# Antibody design against a DUF3343 domain-containing protein

A phenylalanine on a helix is the landmark of this site on a DUF3343 domain-containing protein from Eubacteriales. Both chains of the starting antibody Fv meet at its ring, with basic residues further along the helix and a second phenylalanine in the loop before it. Every structure and outcome here is a computational prediction, and none comes from a binding experiment.

Target sequence: MNLEKTKCNTNTYIATFFSHFGAIRFKKIYEKEFLEMIIMPVPRDLSSSCGTCVKFKKEYLCCDNLKHNDEIEQIVQLIDKKYKTIYKAENI

Starting antibody: VH: DVQLQESGPSLVKPSQTLSLTCSVTGDLVSSDYWSWIRKFPGNRLEYMGYVYNEENIFYNPSLKSRISITRDTSKNQYYLDLNSVTTEDTATYYCANGEAEYWGQGTLVTVSA VL: DIVLTQSPATLSVTPGNSVSLSCRASQSVRKLFHWYQQKSHESPRLLIKAVKKRASGIPSRFSGSGSGTDFTLSINSVETEDFGMYFCQQMYSNLVTFGGGTKLEIK

Here is the predicted structure of the unmutated complex.
Amino acid sequence: MNLEKTKCNTNTYIATFFSHFGAIRFKKIYEKEFLEMIIMPVPRDLSSSCGTCVKFKKEYLCCDNLKHNDEIEQIVQLIDKKYKTIYKAENI
Amino acid sequence: DVQLQESGPSLVKPSQTLSLTCSVTGDLVSSDYWSWIRKFPGNRLEYMGYVYNEENIFYNPSLKSRISITRDTSKNQYYLDLNSVTTEDTATYYCANGEAEYWGQGTLVTVSA
Amino acid sequence: DIVLTQSPATLSVTPGNSVSLSCRASQSVRKLFHWYQQKSHESPRLLIKAVKKRASGIPSRFSGSGSGTDFTLSINSVETEDFGMYFCQQMYSNLVTFGGGTKLEIK
Repeated sequence: MNLEKTKCNTNTYIATFFSHFGAIRFKKIYEKEFLEMIIMPVPRDLSSSCGTCVKFKKEYLCCDNLKHNDEIEQIVQLIDKKYKTIYKAENI
Repeated sequence: DVQLQESGPSLVKPSQTLSLTCSVTGDLVSSDYWSWIRKFPGNRLEYMGYVYNEENIFYNPSLKSRISITRDTSKNQYYLDLNSVTTEDTATYYCANGEAEYWGQGTLVTVSA
Repeated sequence: DIVLTQSPATLSVTPGNSVSLSCRASQSVRKLFHWYQQKSHESPRLLIKAVKKRASGIPSRFSGSGSGTDFTLSINSVETEDFGMYFCQQMYSNLVTFGGGTKLEIK
């Protein structure tokens, strides 16, 4: 039994969006795939175009599939109360 | 398939409240956000707002003091209330799902004395 | 508010010919831009989502292009069932807005 694998199975992410519609659709699309999904105000220490984000958990997030979602502004990983950028939409 | 059906009065007097119901089949009202959109004479479309849940509701600022959009998940319905109507509110009213892939058939509401 | 300006207001075409409809946004809407068709006595029908993605059941003669502020709906070899109103829509801002429409009519 690999106790270390059990302890560190999920990471915490925050996705931000260009509008509230993006947050709502993201939760609907991924609510059966991602864990503990919460639509919430963007934390003050995270820059965003829109004031609404989705916080969620996933064991390993592969952003290649998420690049097709033009509504996602960025995805950050929350590590020790700091943010690591995992994905950021390109400028238009 | 998702189907939406508007119901309510076709004639409302000025200063009254216009109240419409959208009945949804083929999806749960709790699983999406739901919109009201109206089309004026002359083919102008206006987005009125949406409801997702109690914490996530949007109203068009031009209507904000007069509009209420609510839902009843047990009946699988959502509602439009537009207060203090005038003849300027005469339009065809549509309900639609969040991405507006599915629209109701529309109901013409005339505001006239 | 993001204003969408459609042109022309009316477009007369003989069936079999091709046409292009224009929509211009007052600011960038990225790819959060859609096209709808509305025939007489019908509800609007989603044609094109996200600039160029045809909705389910939409014939390949319909295509979308553009980016940012300038968008085009093209109809290759117009058929008689294509006549009606066409509206553009943006969903980039929380206030969704529509263009004023282009009426496609028989010449």

Antibody residues are labelled heavy or light and numbered sequentially along each chain, not by an antibody scheme. The baseline is the best design so far, and each mutant is built on it and compared with it.

## 1. Light Y92S and light N94L

Two replacements fall in CDR-L3, where light Y92 rests against target F18, and light N94 touches target H20 and hydrogen-bonds to its backbone and side chain. The mutant ranks far lower and is dropped. No reliable bound arrangement emerges. Removing the ring beside target F18 is a plausible cause, but the two replacements cannot be separated here.

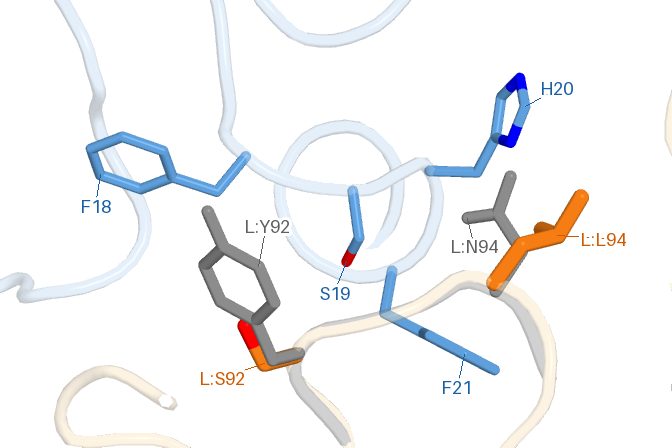
Light Y92S and N94L near target F18, S19, H20 and F21, with old side chains in gray, new ones in orange and target residues in blue. Throughout, dashed lines are the polar contacts of just the one model drawn; the text goes by what most predictions agree on, which may be fewer bonds.

## 2. Light N94K

Light N94, the hydrogen-bonding partner of target H20, now changes alone to lysine. Predicted binding is essentially unchanged, and asparagine stays. Lysine still touches target H20 but makes neither hydrogen bond. Elsewhere, heavy D27 gains a salt bridge to target K28, while heavy Y47 leaves target F21. The two hydrogen bonds appear dispensable, or at least easy to compensate for.

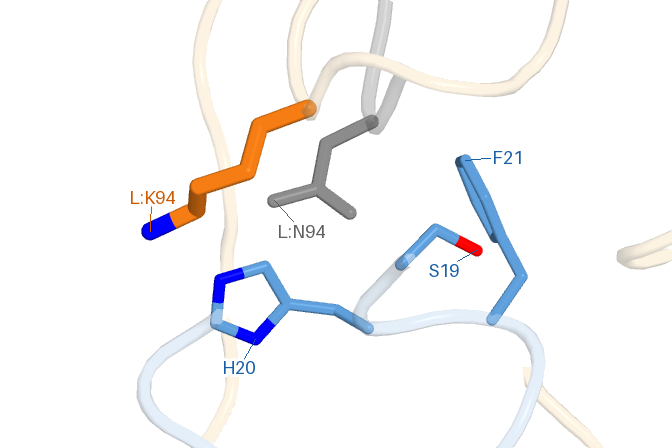
Light N94K beside target S19, H20 and F21.

## 3. Heavy Y33I

In CDR-H1, isoleucine replaces a tyrosine that lies against target F21 and I24 and hydrogen-bonds to target R25. This mutant ranks level with the baseline and is not adopted. Isoleucine keeps both nonpolar contacts but loses the hydrogen bond, while heavy Y50 gains one to target H20. Hydrophobic coverage of the helix may be this position's main contribution.

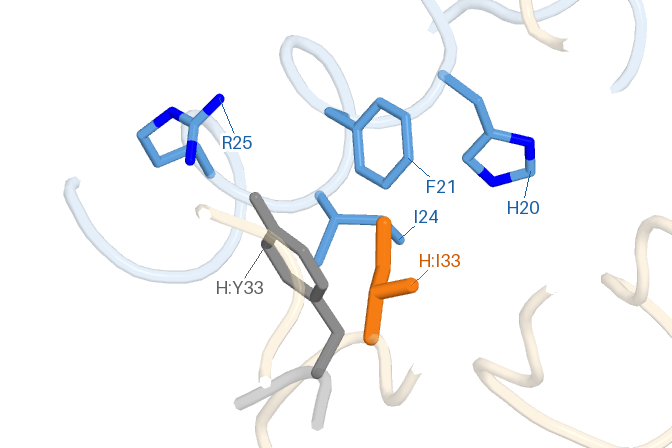
Heavy Y33I with target H20, F21, I24 and R25.

## 4. Light K53R

Light K53, a CDR-L2 residue with no persistent target contact, becomes arginine. The replacement is computed to be neutral, so lysine remains. Arginine finds no lasting partner either, as might be expected of a charge-preserving exchange at the margin of the interface.

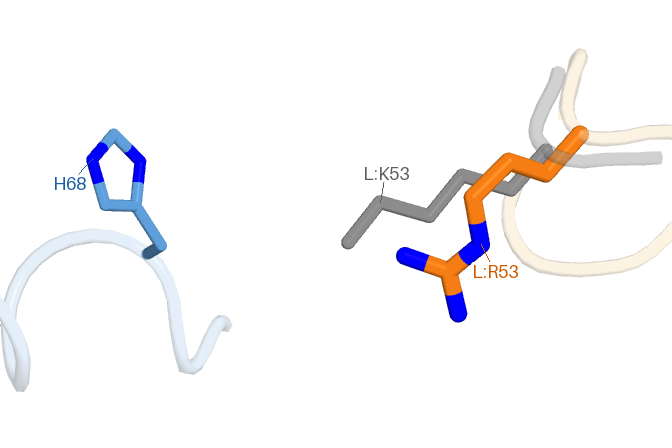
Light K53R shown with target H68.

## 5. Light S28Y

Tyrosine replaces a CDR-L1 serine that only grazes target I92. The ranking hardly moves, and the baseline stands. The larger ring makes fuller contact with target I92, while light N94 loses a hydrogen bond to target H20. These changes may cancel, or covering the target's last residue may simply be worth little.

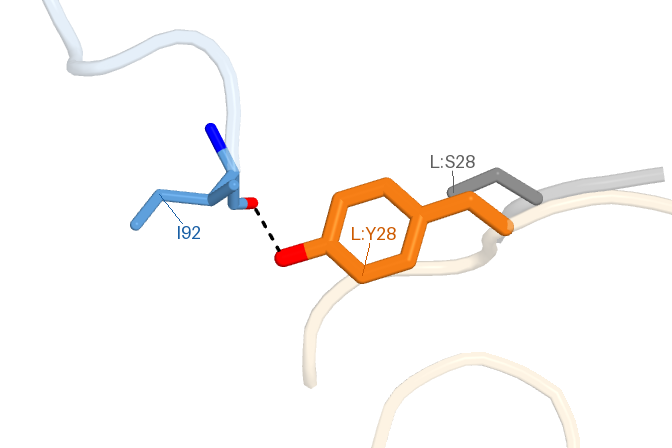
Light S28Y next to target I92.

## 6. Heavy D32N

Heavy D32 in CDR-H1 forms a salt bridge with target K28, and asparagine offers a similar shape without the charge. Predicted binding stays about the same, and the replacement is not kept. Asparagine only brushes target K28, and light N94 loses a hydrogen bond to target H20. The salt bridge seems to add little, as is common when water competes for both charges.

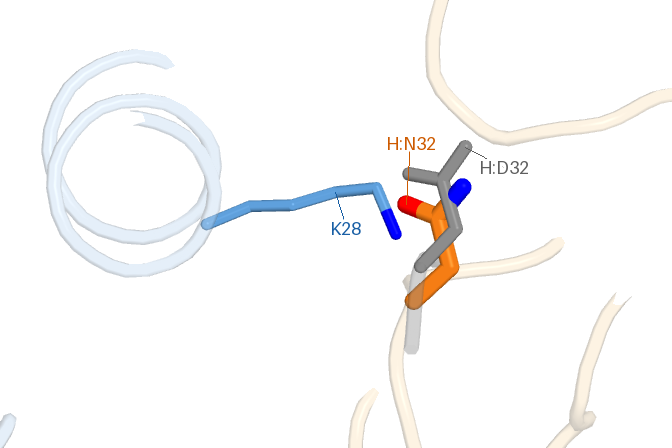
Heavy D32N next to target K28.

## 7. Light M91Y

In CDR-L3, tyrosine replaces the methionine lying against target F21. The mutant ranks higher and becomes the baseline.

Tyrosine keeps that contact, while heavy E99 now also meets target F21 and heavy Y33 reaches target H20. In exchange, heavy Y47 leaves target F21, heavy Y50 leaves target I24, and light N94 loses its bond to the backbone of target H20. A rigid aromatic ring probably makes a better wall around the central phenylalanine than flexible methionine does, although the wider rearrangement may contribute.

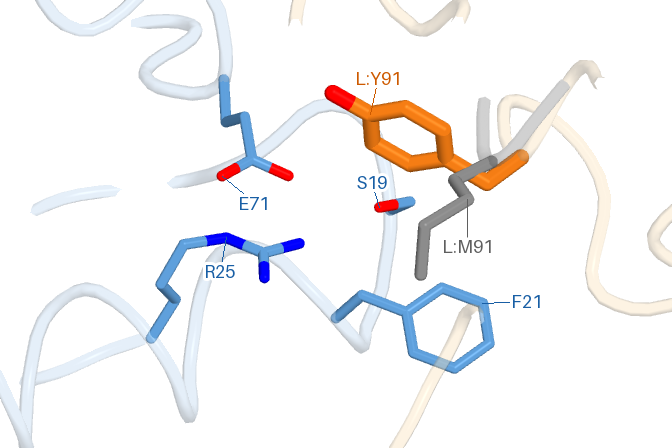
Light M91Y among target S19, F21, R25 and E71.

## 8. Light L32D

Light L32 in CDR-L1, now in glancing contact with target F18, S19 and D70, becomes aspartate. Predicted binding is much weaker, and leucine is retained. The mutant cannot be placed on the target with confidence, so its contacts are unknown. A likely explanation is that the carboxylate would be partly shielded from water and close to the acidic target D70 and E71. Even a lightly touching position can be sensitive to chemistry.

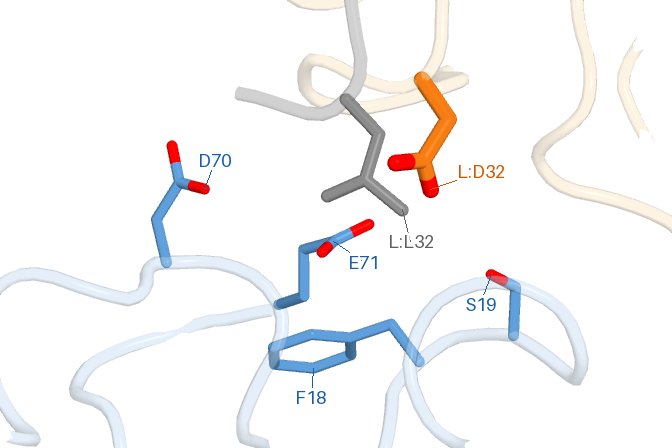
Light L32D with target F18, S19, D70 and E71.

## 9. Light S93G

Glycine replaces light S93, a CDR-L3 residue with no consistent hold on the target. The change is computed to be favorable and joins light M91Y in the baseline. The glycine backbone hydrogen-bonds to the backbone of target F18, and neighboring light N94 gains a hydrogen bond to target H20. Glycine allows backbone angles that other residues disfavor, which probably lets the loop settle against the target.

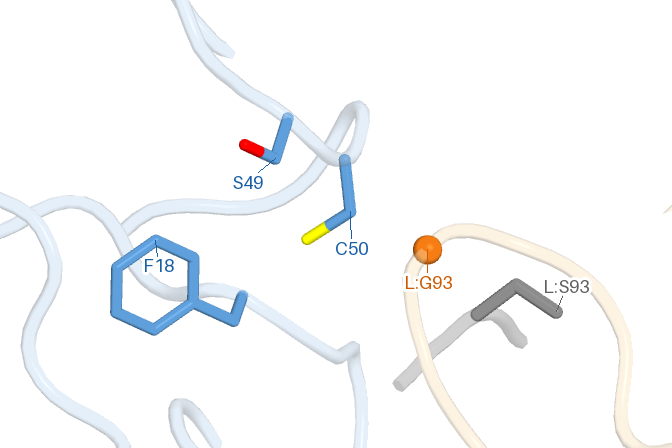
Light S93G near target F18, S49 and C50.

## 10. Light R30E

This replacement reverses the charge of a CDR-L1 arginine that contacts target F18 and I92 and hydrogen-bonds to the backbone of target E90. It ranks lower and is discarded. Glutamate keeps both packing contacts but loses the hydrogen bond. New links from light K53 to target H68 and D70, and from light Y91 to target E71, do not make up the difference. A negative charge is probably unwelcome near target D70 and E90.

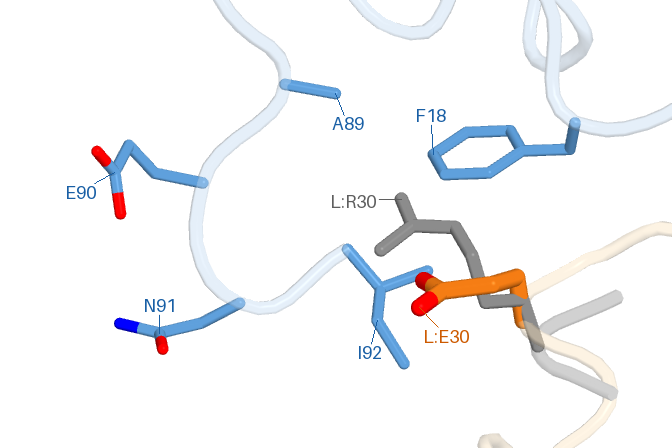
Light R30E with target F18, A89, E90, N91 and I92.

## 11. Light R30Y

The same arginine, with its contacts to target F18, E90 and I92, now becomes tyrosine. Predicted binding is weaker, so arginine stays. Tyrosine preserves all three contacts, including the hydrogen bond, while light K53 gains a salt bridge to target D70 and light Y91 a hydrogen bond to target E71. The contacts alone do not explain the decline. Both replacements at light R30 remove a positive charge, which suggests that the charge itself matters on this acidic flank.

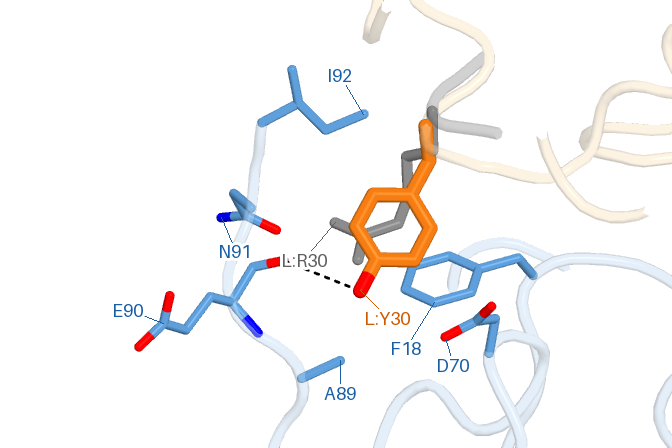
Light R30Y with target F18, D70, A89, E90, N91 and I92.

## 12. Heavy D32Q and heavy Y50R

Glutamine replaces heavy D32, the salt-bridge partner of target K28, and arginine replaces heavy Y50, which sits in CDR-H2 against target H20, F21 and I24. Together they give stronger predicted binding, and both enter the baseline.

Glutamine only skims target I24 and K28. Arginine touches target H20 and F21 and hydrogen-bonds to the histidine, while light N94 gives up its own bond to that residue. Heavy Y33 also gains a hydrogen bond to target T52, and heavy N56 reaches target M40. The gain may come from this broader heavy-chain footprint, but neither replacement is tested alone, so the credit belongs to the pair.

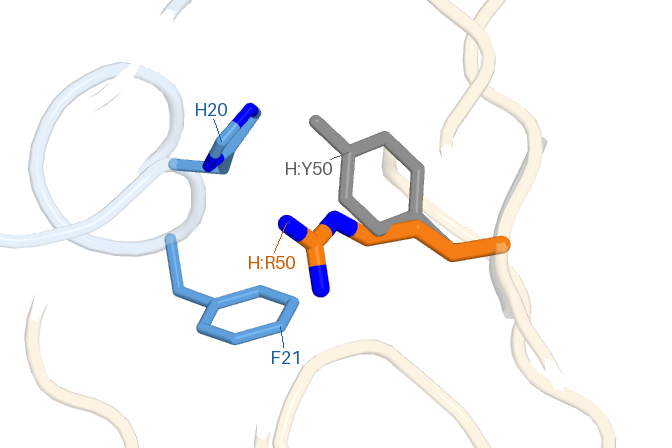
Heavy Y50R beside target H20 and F21.

## 13. Light L32I

Light L32, which in this baseline rests on target F18 and S19, is exchanged for its isomer isoleucine. The replacement is computed to be unfavorable and is not carried forward. Isoleucine holds only target F18. Heavy Y33 gains packing against target T52, but it and heavy R50 both lose target F21, and light N94 loses target H20. Branching closer to the backbone may shift how the whole antibody sits.

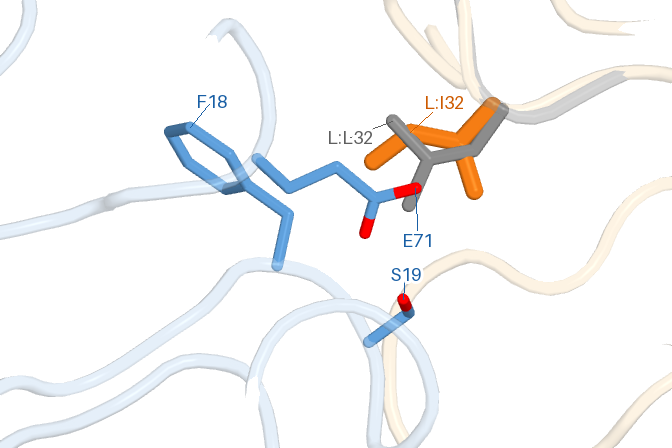
Light L32I near target F18, S19 and E71.

## 14. Heavy Q32M and light Y91L

Methionine replaces heavy Q32, which scarcely reaches target I24 and K28, and leucine replaces light Y91, which covers target S19 and F21. The mutant ranks lower, leaving the baseline in place.

Methionine remains just as peripheral, and leucine keeps target F21 but not S19. Heavy Y33 gains packing against target T52, yet it and heavy R50 lose target F21, and the arginine's bond to target H20 breaks. Light K49 also comes close to the like-charged target R25. The result fits a preference for a ring at light position 91, though a cost from the methionine is not excluded.

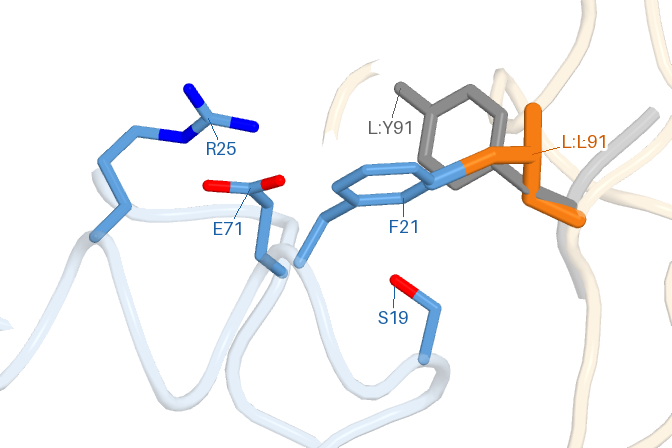
Light Y91L among target S19, F21, R25 and E71.

## 15. Heavy E99W and light N94F

Heavy E99 in CDR-H3, which touches target F21 and forms a salt bridge with target R25, becomes tryptophan. Light N94, which touches target H20 and hydrogen-bonds to the backbone of target G51, becomes phenylalanine. The pair is computed to be strongly unfavorable and is dropped.

Tryptophan lies against target F21 and R25, and phenylalanine against target H20, but both polar links disappear and light L32 loses target S19. Aromatic bulk seems a poor substitute for these polar side chains, though either replacement could carry most of the cost.

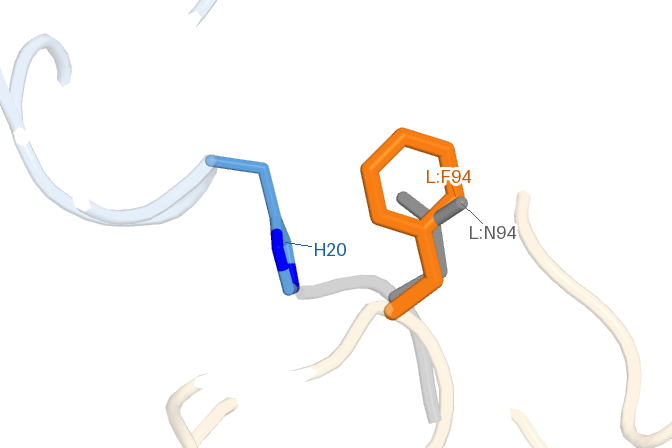
Light N94F next to target H20.

## The resulting design

The best design combines heavy D32Q and Y50R with light M91Y and S93G. It ranks far higher than the starting antibody, and its interface is predicted with confidence.

Final antibody: VH: DVQLQESGPSLVKPSQTLSLTCSVTGDLVSSQYWSWIRKFPGNRLEYMGRVYNEENIFYNPSLKSRISITRDTSKNQYYLDLNSVTTEDTATYYCANGEAEYWGQGTLVTVSA VL: DIVLTQSPATLSVTPGNSVSLSCRASQSVRKLFHWYQQKSHESPRLLIKAVKKRASGIPSRFSGSGSGTDFTLSINSVETEDFGMYFCQQYYGNLVTFGGGTKLEIK

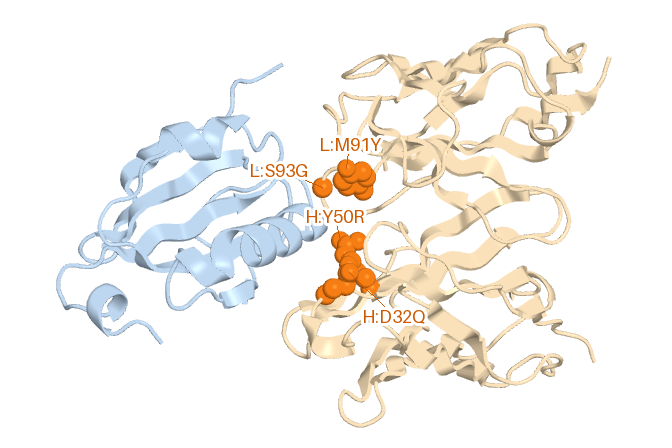
The whole final complex, with the target in pale blue, the antibody in pale orange and side chains that differ from the start as orange spheres.

## What this target wants from a binder

The predictions favor enclosing target F21 with both chains, using light Y91 and V96 and heavy Y33, R50 and E99. Tyrosine is preferred at light position 91, whereas heavy position 33 also accepts isoleucine, at least in the starting antibody. Heavy Y52 extends the nonpolar cover to target I24 and I39. Heavy R50, favored together with heavy Q32, supplies a hydrogen bond to target H20.

Around target F18, the favored light-chain arrangement is a positively charged R30, leucine at position 32, the ring of Y92, and a glycine at position 93 that pairs backbone with backbone. Changes at light S28 and K53, or removing the salt bridge to target K28, make little predicted difference on their own.

The predictions argue against acidic residues at light positions 30 and 32, loss of the light R30 charge, and even a small change of shape at light L32. On the less direct evidence of paired replacements, they also discourage shrinking light Y92 while making light N94 nonpolar, and trading heavy E99 and light N94 together for large aromatic side chains.